We start with a nanobody that has no settled place on its target, a Roadblock/LAMTOR2 domain-containing protein from candidate-phyla bacteria. When the two are modelled together, no reliable arrangement emerges. Every structure and outcome here is computed rather than measured, and changes in binding reflect how a structure prediction model scores each variant's interface.

Here is the target: MSGPRLKLALEHDGASRGRHVRDIVEELKRLYGVRGALIVAPDGFVIAAELPGSVEVDSLAALAATLGRELETSATRMGRPSFSTALFSADDGTMFLAASRIGYLVVLAEAQVSVQAIRGALADAIALIEAAWAPGEATG

And here is the starting binder: EVQLVESGGGLVQPGRSLTLSCAASGFTSGIILMGWYRQAPGKQRELVAAIVNRRTNYADSVKGRFTISRDNAKNSIYLQMNSLRPEDTALYYCAAKLDGRRDFYWGQGTQVTVSS

Folding the sequences together gives this model.
């Protein structure tokens, strides 16, 4: 269940979930040294985006979804349930990729950003997403 | 083992206020999220408010009326509910997520009934 069905589910669960993910992307974008942020479903559907005009949104979304799925497959082969955060560093910038229940979070950042600050913000964003999407499960 | 104990529910008239409390105990790792969910008869459980590292998130239907706060020393959260409406009638659950775990822990719930 991805793409059009996820988009329809967000619309029918009310504006609350839709605005929630947009607010998350906006907050990530405001972090020092962040050029843009994106949340994409595993099939490449763009859930929310705040990206510079020079970035081809659909191309980045497809890349992030592909990388995210490959990383999850690799984690499973290594006996782990998933990956938490991956980063791809180059001289001119760093891309962060993190897994969540609804898909992958992407942060495009300048090369000199605090990796720890971005990873912390991504962990917080993931917790908020999972709170919004896990309303009936009890353990303990 | 983790236990969450809610309190503060009751019957109140529309327009009045009520404060819910939830205390967490028995955790083996840090609590990274605590929140309130509610379930009205015939509906799915929904998020009301959550707090992560001092950041808060509210359902649209309660923004401006409800305020979540956390006392880290007591591992407790509170939900101040102002300007209550009949539509807020529900069983309110406390929830927690521990660092390093995907599962949510749930309390037993406390009933809030808003009725004249």
């Amino acid at each position: 269940m991805s793409g059009p069905r996820l988009k329809l589910a967000l619309e029918h669960d009310g504006a609350s979930r839709g605005r929630h993910v947009r607010d998350i992307v906006e907050e990530l974008k405001r972090l020092y040294g962040v050029r843009g942020a994106l949340i994409v479903a595993p099939d490449g559907f763009v859930i929310a985006a705040e990206l510079p005009g020079s970035v081809e949104v659909d191309s980045l979304a497809a890349l992030a979804a592909t990388l995210g799925r490959e990383l999850e497959t690799s984690a499973t082969r290594m006996g782990r349930p998933s990956f938490s955060t991956a980063l791809f560093s180059a001289d001119d910038g760093t891309m962060f990729l993190a897994a969540s229940r609804i898909g992958y979070l992407v942060v495009l950042a300048e090369a000199q950003v605090s990796v720890q600050a971005i990873r912390g913000a991504l962990a917080d964003a993931i917790a908020l997403i999972e709170a919004a999407w896990a309303p009936g499960e009890a353990t303990g | 083992e983790v236990q969450l104990v809610e309190s503060g529910g009751g019957l109140v008239q529309p327009g009045r206020s009520l404060t819910l409390s939830c205390a967490a105990s028995g955790f083996t790792s840090g609590i990274i999220l605590m929140g309130w969910y509610r379930q009205a008869p015939g509906k799915q459980r929904e998020l009301v408010a959550a707090i992560v590292n001092r950041r808060t998130n509210y359902a649209d239907s309660v923004k401006g009326r409800f305020t979540i706060s956390r006392d880290n020393a007591k591992n407790s959260i509170y939900l101040q509910m102002n300007s209550l409406r009949p539509e807020d009638t529900a069983l309110y659950y406390c929830a927690a997520k521990l660092d390093g775990r995907r599962d949510f822990y749930w309390g037993q719930g406390t009933q809030v009934t808003v009725s004249s």

Residues are numbered sequentially along each chain, without an antibody numbering scheme. Each mutant is made from the best design so far, which I call the template, and is compared with it.

We begin in the binder's CDR3 with F104L, which ranks worse. An aromatic ring gives way to a smaller, branched side chain that is still hydrophobic. Neither version has a dependable pose, so there are no contacts to explain the loss.

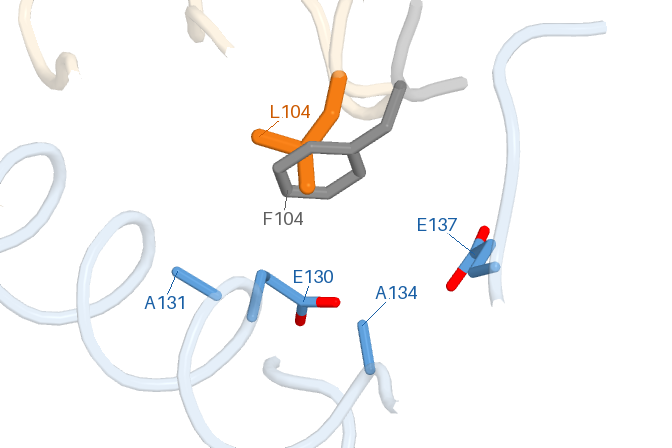
F104L, with the old side chain in gray, the new one in orange, and target residues E130, A131, A134 and E137 in blue. Here and below, any dashes link polar atoms that lie close in one sampled model; the text follows the consensus of the predictions, so the two can differ.

Next comes R55W + F104L, and it is predicted to bind more weakly. Alongside the CDR3 leucine, a charged arginine in CDR2 becomes a broad aromatic tryptophan. The binder's placement remains uncertain, and since F104L is unfavorable alone, we learn little about the tryptophan itself.

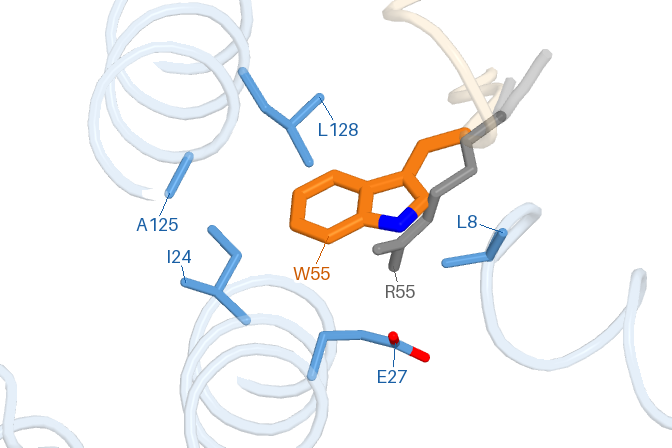
R55W, with the old binder laid onto the new pose, near target residues L8, I24, E27, A125 and L128.

With A50S + Y105H, predicted affinity is lower. The binder gains a hydroxyl in CDR2 and trades a CDR3 tyrosine for a smaller, more polar ring. Again we have no trustworthy interface to inspect, and we cannot divide the blame.

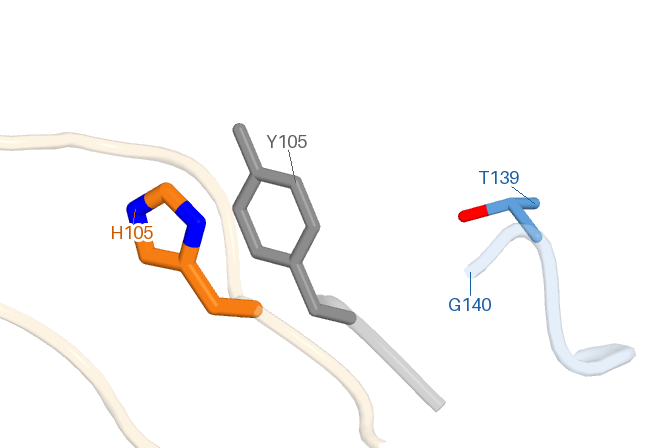
Y105H, shown with target residues T139 and G140.

Moving to CDR1, L33W is inferior by the score. Tryptophan offers more surface than leucine and also demands more room, but without a settled pose we cannot tell whether crowding is the trouble.

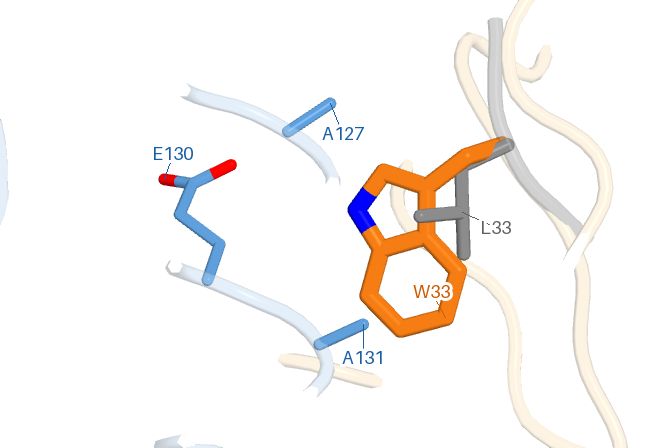
L33W, shown with target residues A127, E130 and A131.

One position earlier, I32F ranks about the same as the template. Where the isoleucine could not be placed with confidence, the phenylalanine rests against A127 in a target helix. A ring against a methyl group is reasonable nonpolar chemistry, but it brings no clear benefit, and we keep the starting design.

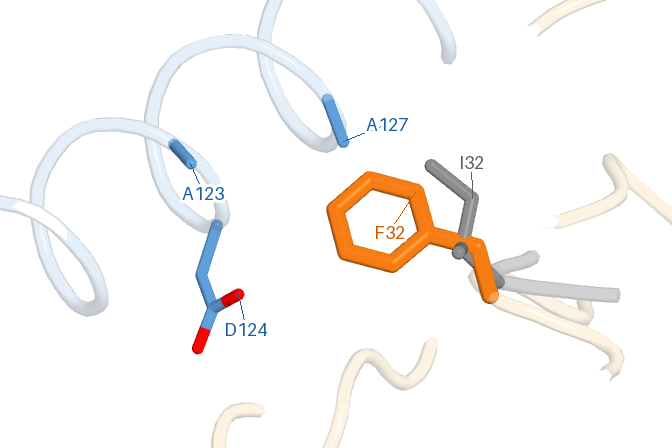
I32F, shown with target residues A123, D124 and A127.

Now take R55W + N57R, both in CDR2. This mutant ranks far better, and the previously unplaced loop has a defined seat. Binder W55 lies against target E27, D124, A125 and L128, spanning two helical stretches that are distant in sequence. Binder R57 touches target H20, D23 and L128, with a hydrogen bond to H20 and a salt bridge to D23.

Plausibly, the flat tryptophan ring covers nonpolar surface between the helices, while the long, positive arginine reaches an acidic patch. This mutant alone cannot apportion the credit. Both mutations go into the new template.

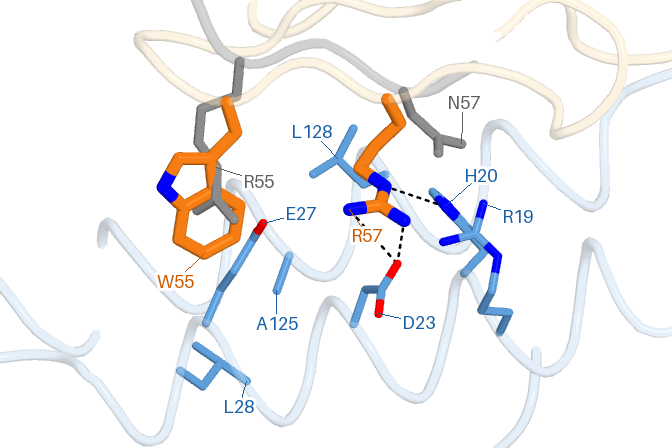
R55W + N57R, shown with target residues including H20, D23, E27, A125 and L128.

Staying in CDR2, N53R is predicted to bind far more tightly. The old asparagine sits against target D124 and hydrogen-bonds to it, whereas the new arginine only grazes it, so a new charge pair at this position does not explain the result.

Look next door. Binder R54 now contacts target G120 and hydrogen-bonds to its backbone, while its own backbone bonds to target D124. Binder R57 loses its hydrogen bond to target H20. My inference is that the mutation helps indirectly, by letting the loop settle differently. N53R is carried forward.

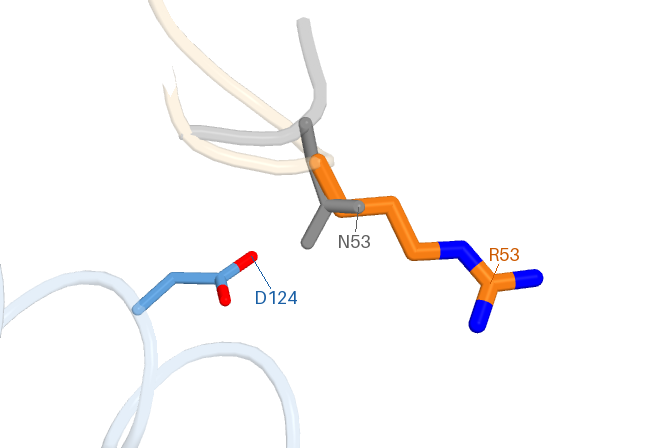
N53R, shown with target residue D124.

The mutant W55F + R57L ranks worse. In the template, binder W55 hydrogen-bonds to target E27 and contacts A121, D124, A125 and L128 as well. Phenylalanine, smaller and lacking the ring NH, keeps only D124 and L128. Binder R57 by now forms a salt bridge with target E27 and a hydrogen bond to the backbone of D23. Leucine can do neither, and lies against target L10 and L128.

The whole binder shifts. Its I32 and L33 lose contact with target A127, while its V52 reaches that alanine and its R53 pairs with D124. Lost polar bonds and reduced coverage could both contribute.

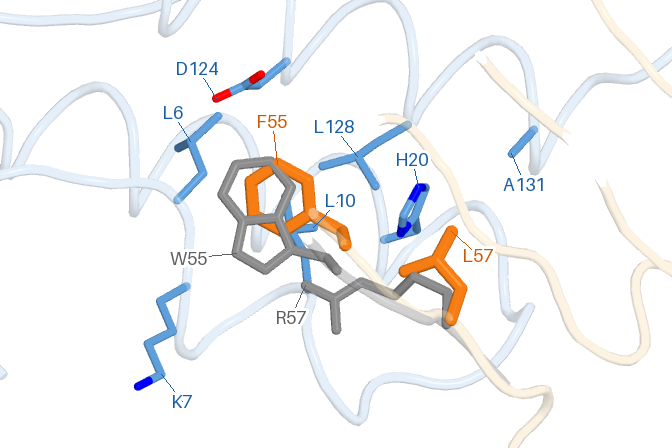
W55F + R57L, with the old binder laid onto the new pose, near target residues including L10, H20, D124 and L128.

What about R57N alone? Predicted affinity is far lower. The asparagine touches target H20 and hydrogen-bonds to it, but gives up the arginine's contacts with D23, E27 and L128. Binder R54 also loses its hydrogen bonds to target G120 and D124. This reversal isolates position 57: even with W55 present, the arginine matters, probably through both its reach and its charge.

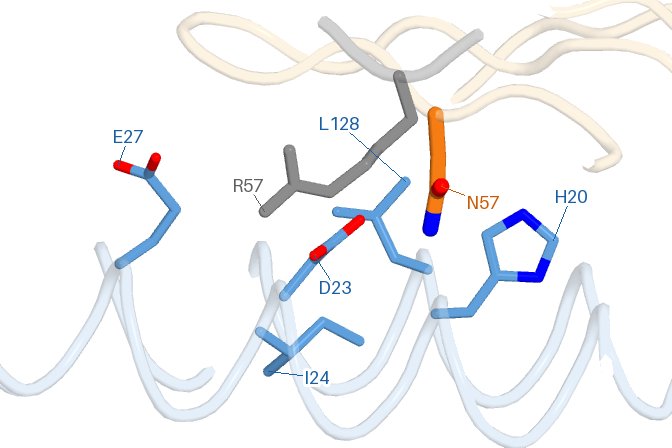
R57N, shown with target residues H20, D23, I24, E27 and L128.

R57L + G100S is predicted to bind more weakly. The leucine finds target L8, H20 and L128, but the salt bridge to E27 is gone. In CDR3, the glycine has no steady contact, and the serine only brushes target I126 and E130. The pose moves again, drawing binder I32 and L33 off target A127. Both mutants containing R57L show such a shift, which casts suspicion on the leucine, although neither tests it alone.

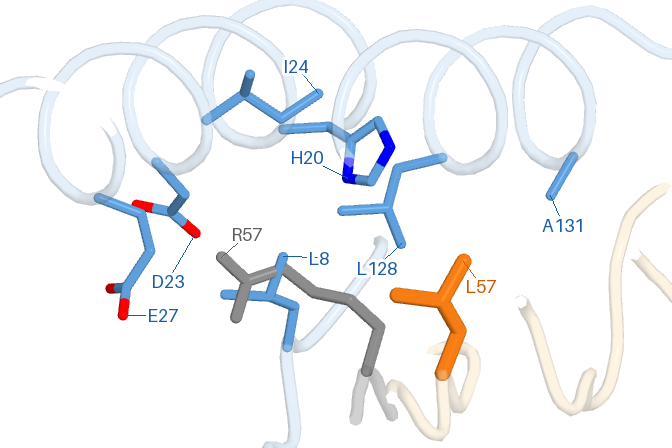
R57L, shown with target residues including L8, H20, D23, E27 and L128.

Turning to CDR3, K97L is superior by the score. The lysine lies against target A127 and E130 and forms a salt bridge with E130. Leucine keeps both neighbors and gives up the bridge. Meanwhile binder R102 gains contact with E130, and binder R57 and W106 stop leaning on target D23 and A134, respectively.

Why might losing a salt bridge help? Partly burying a charge costs favorable interactions with water, so leucine may suit the spot beside A127 better, leaving E130 available to R102. K97L joins the template.

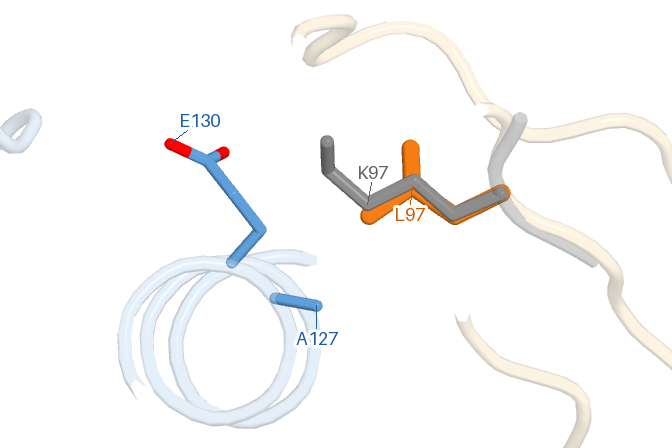
K97L, shown with target residues A127 and E130.

Back in CDR2, W55R ranks far worse. The tryptophan nestles among target E27, L28, A121, D124, A125 and L128, while the arginine merely skims E27, L31, A121 and D124. Binder R54 loses its hydrogen bonds to the target backbone at A117 and G120, and a new salt bridge from binder R53 to D124 does not compensate. Despite the acids nearby, this site appears to favor a broad ring over a positive charge.

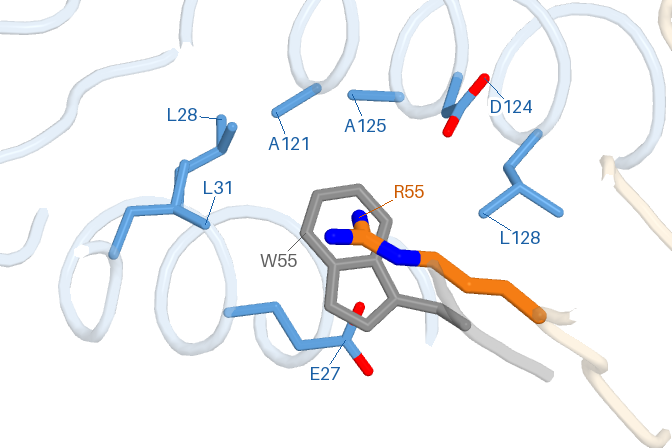
W55R, shown with target residues including E27, L28, A121, D124, A125 and L128.

With G30R in CDR1, predicted affinity is essentially unchanged. Neither glycine nor arginine makes lasting contact with the target, which probably explains the indifference. A hydrogen bond appears between the backbone of binder Y58 and target R19, without evident benefit, and the template stays as it is.

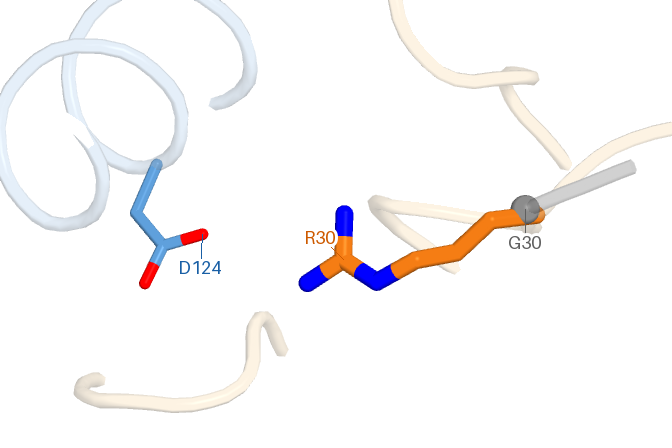
G30R, shown with target residue D124.

The combination R57F + L97K is far inferior by the score. Phenylalanine keeps contact with target H20 but loses L128 and the salt bridge to E27. Lysine restores its bridge to target E130, while binder R102 loses contact with target R101 and binder R54 loses its bond to the backbone of A117. We have already seen leucine outrank lysine at 97, and losing R57 probably adds to the cost, but their shares are not separated here.

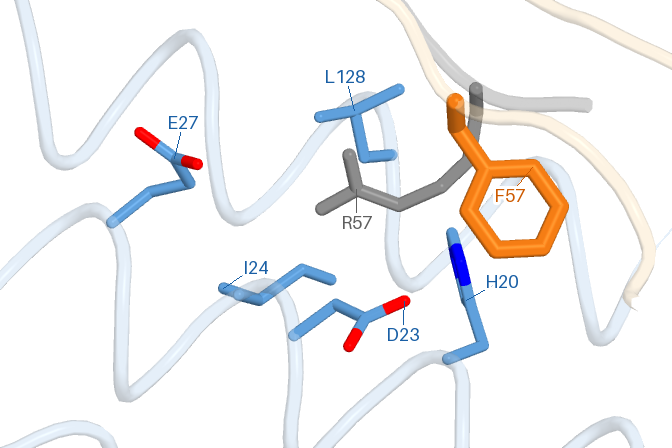
R57F, shown with target residues H20, D23, I24, E27 and L128.

R57N, this time on the template carrying L97, is predicted to bind far more weakly. The arginine contacts target H20 and L128 and pairs with E27. With asparagine, the binder can no longer be placed reliably at all. The gain in CDR3 apparently does not relieve the dependence on R57.

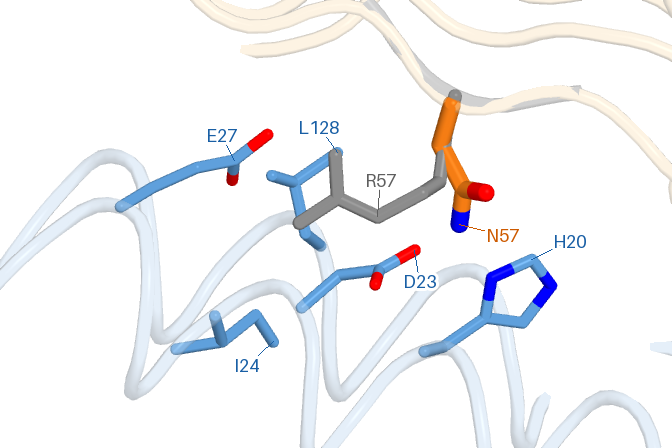
R57N, with the mutant laid onto the earlier design's pose, near target residues H20, D23, I24, E27 and L128.

The best design overall therefore carries N53R + R55W + N57R + K97L. It ranks far better than the start, and its interface is predicted with confidence.

Here is its sequence: EVQLVESGGGLVQPGRSLTLSCAASGFTSGIILMGWYRQAPGKQRELVAAIVRRWTRYADSVKGRFTISRDNAKNSIYLQMNSLRPEDTALYYCAALLDGRRDFYWGQGTQVTVSS

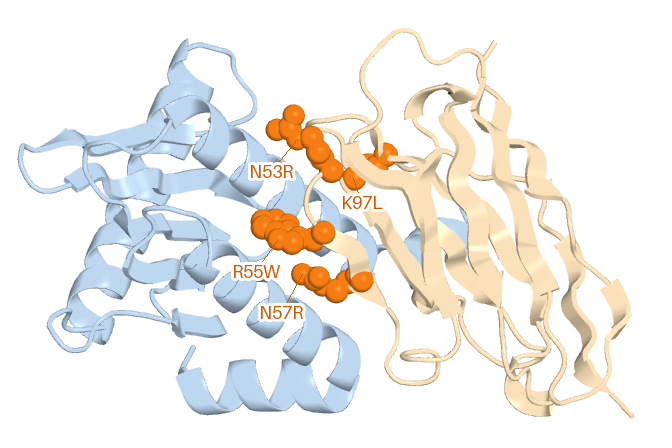
The whole final complex, with the target in pale blue, the binder in pale orange, and the side chains that differ from the start as orange spheres.

So what does this target want from a binder? The predictions favor a CDR2 that spans its helices, with a tryptophan at binder position 55 covering the surface around target L28, A121, A125 and L128, and an arginine at 57 reaching target H20 and E27. They prefer arginine to asparagine at 53, apparently because binder R54 can then engage the target backbone and D124. At 97 they prefer leucine to lysine, with binder R102 supplying the salt bridge to target E130.

Around that core, the binder's hydrophobic I32, L33, L47 and F104 cover a run of target alanines from A123 to A134. The binder's framework also contributes, with Y37 bonding to the backbone of target A131 and D60 pairing with target R19. These supporting roles are read from the modelled structure, and no mutation tests them in this pose.

The changes to avoid, by these predictions, are replacing W55 with arginine or R57 with asparagine. Phenylalanine at 55 and hydrophobic residues at 57 also look unfavorable, though they appear only in combinations. And a salt bridge is not worth pursuing for its own sake, since the one from binder R53 to target D124 turns up repeatedly in mutants that rank worse. The predictions favor keeping the broad ring at 55, the long positive side chain at 57 and the nonpolar one at 97 together.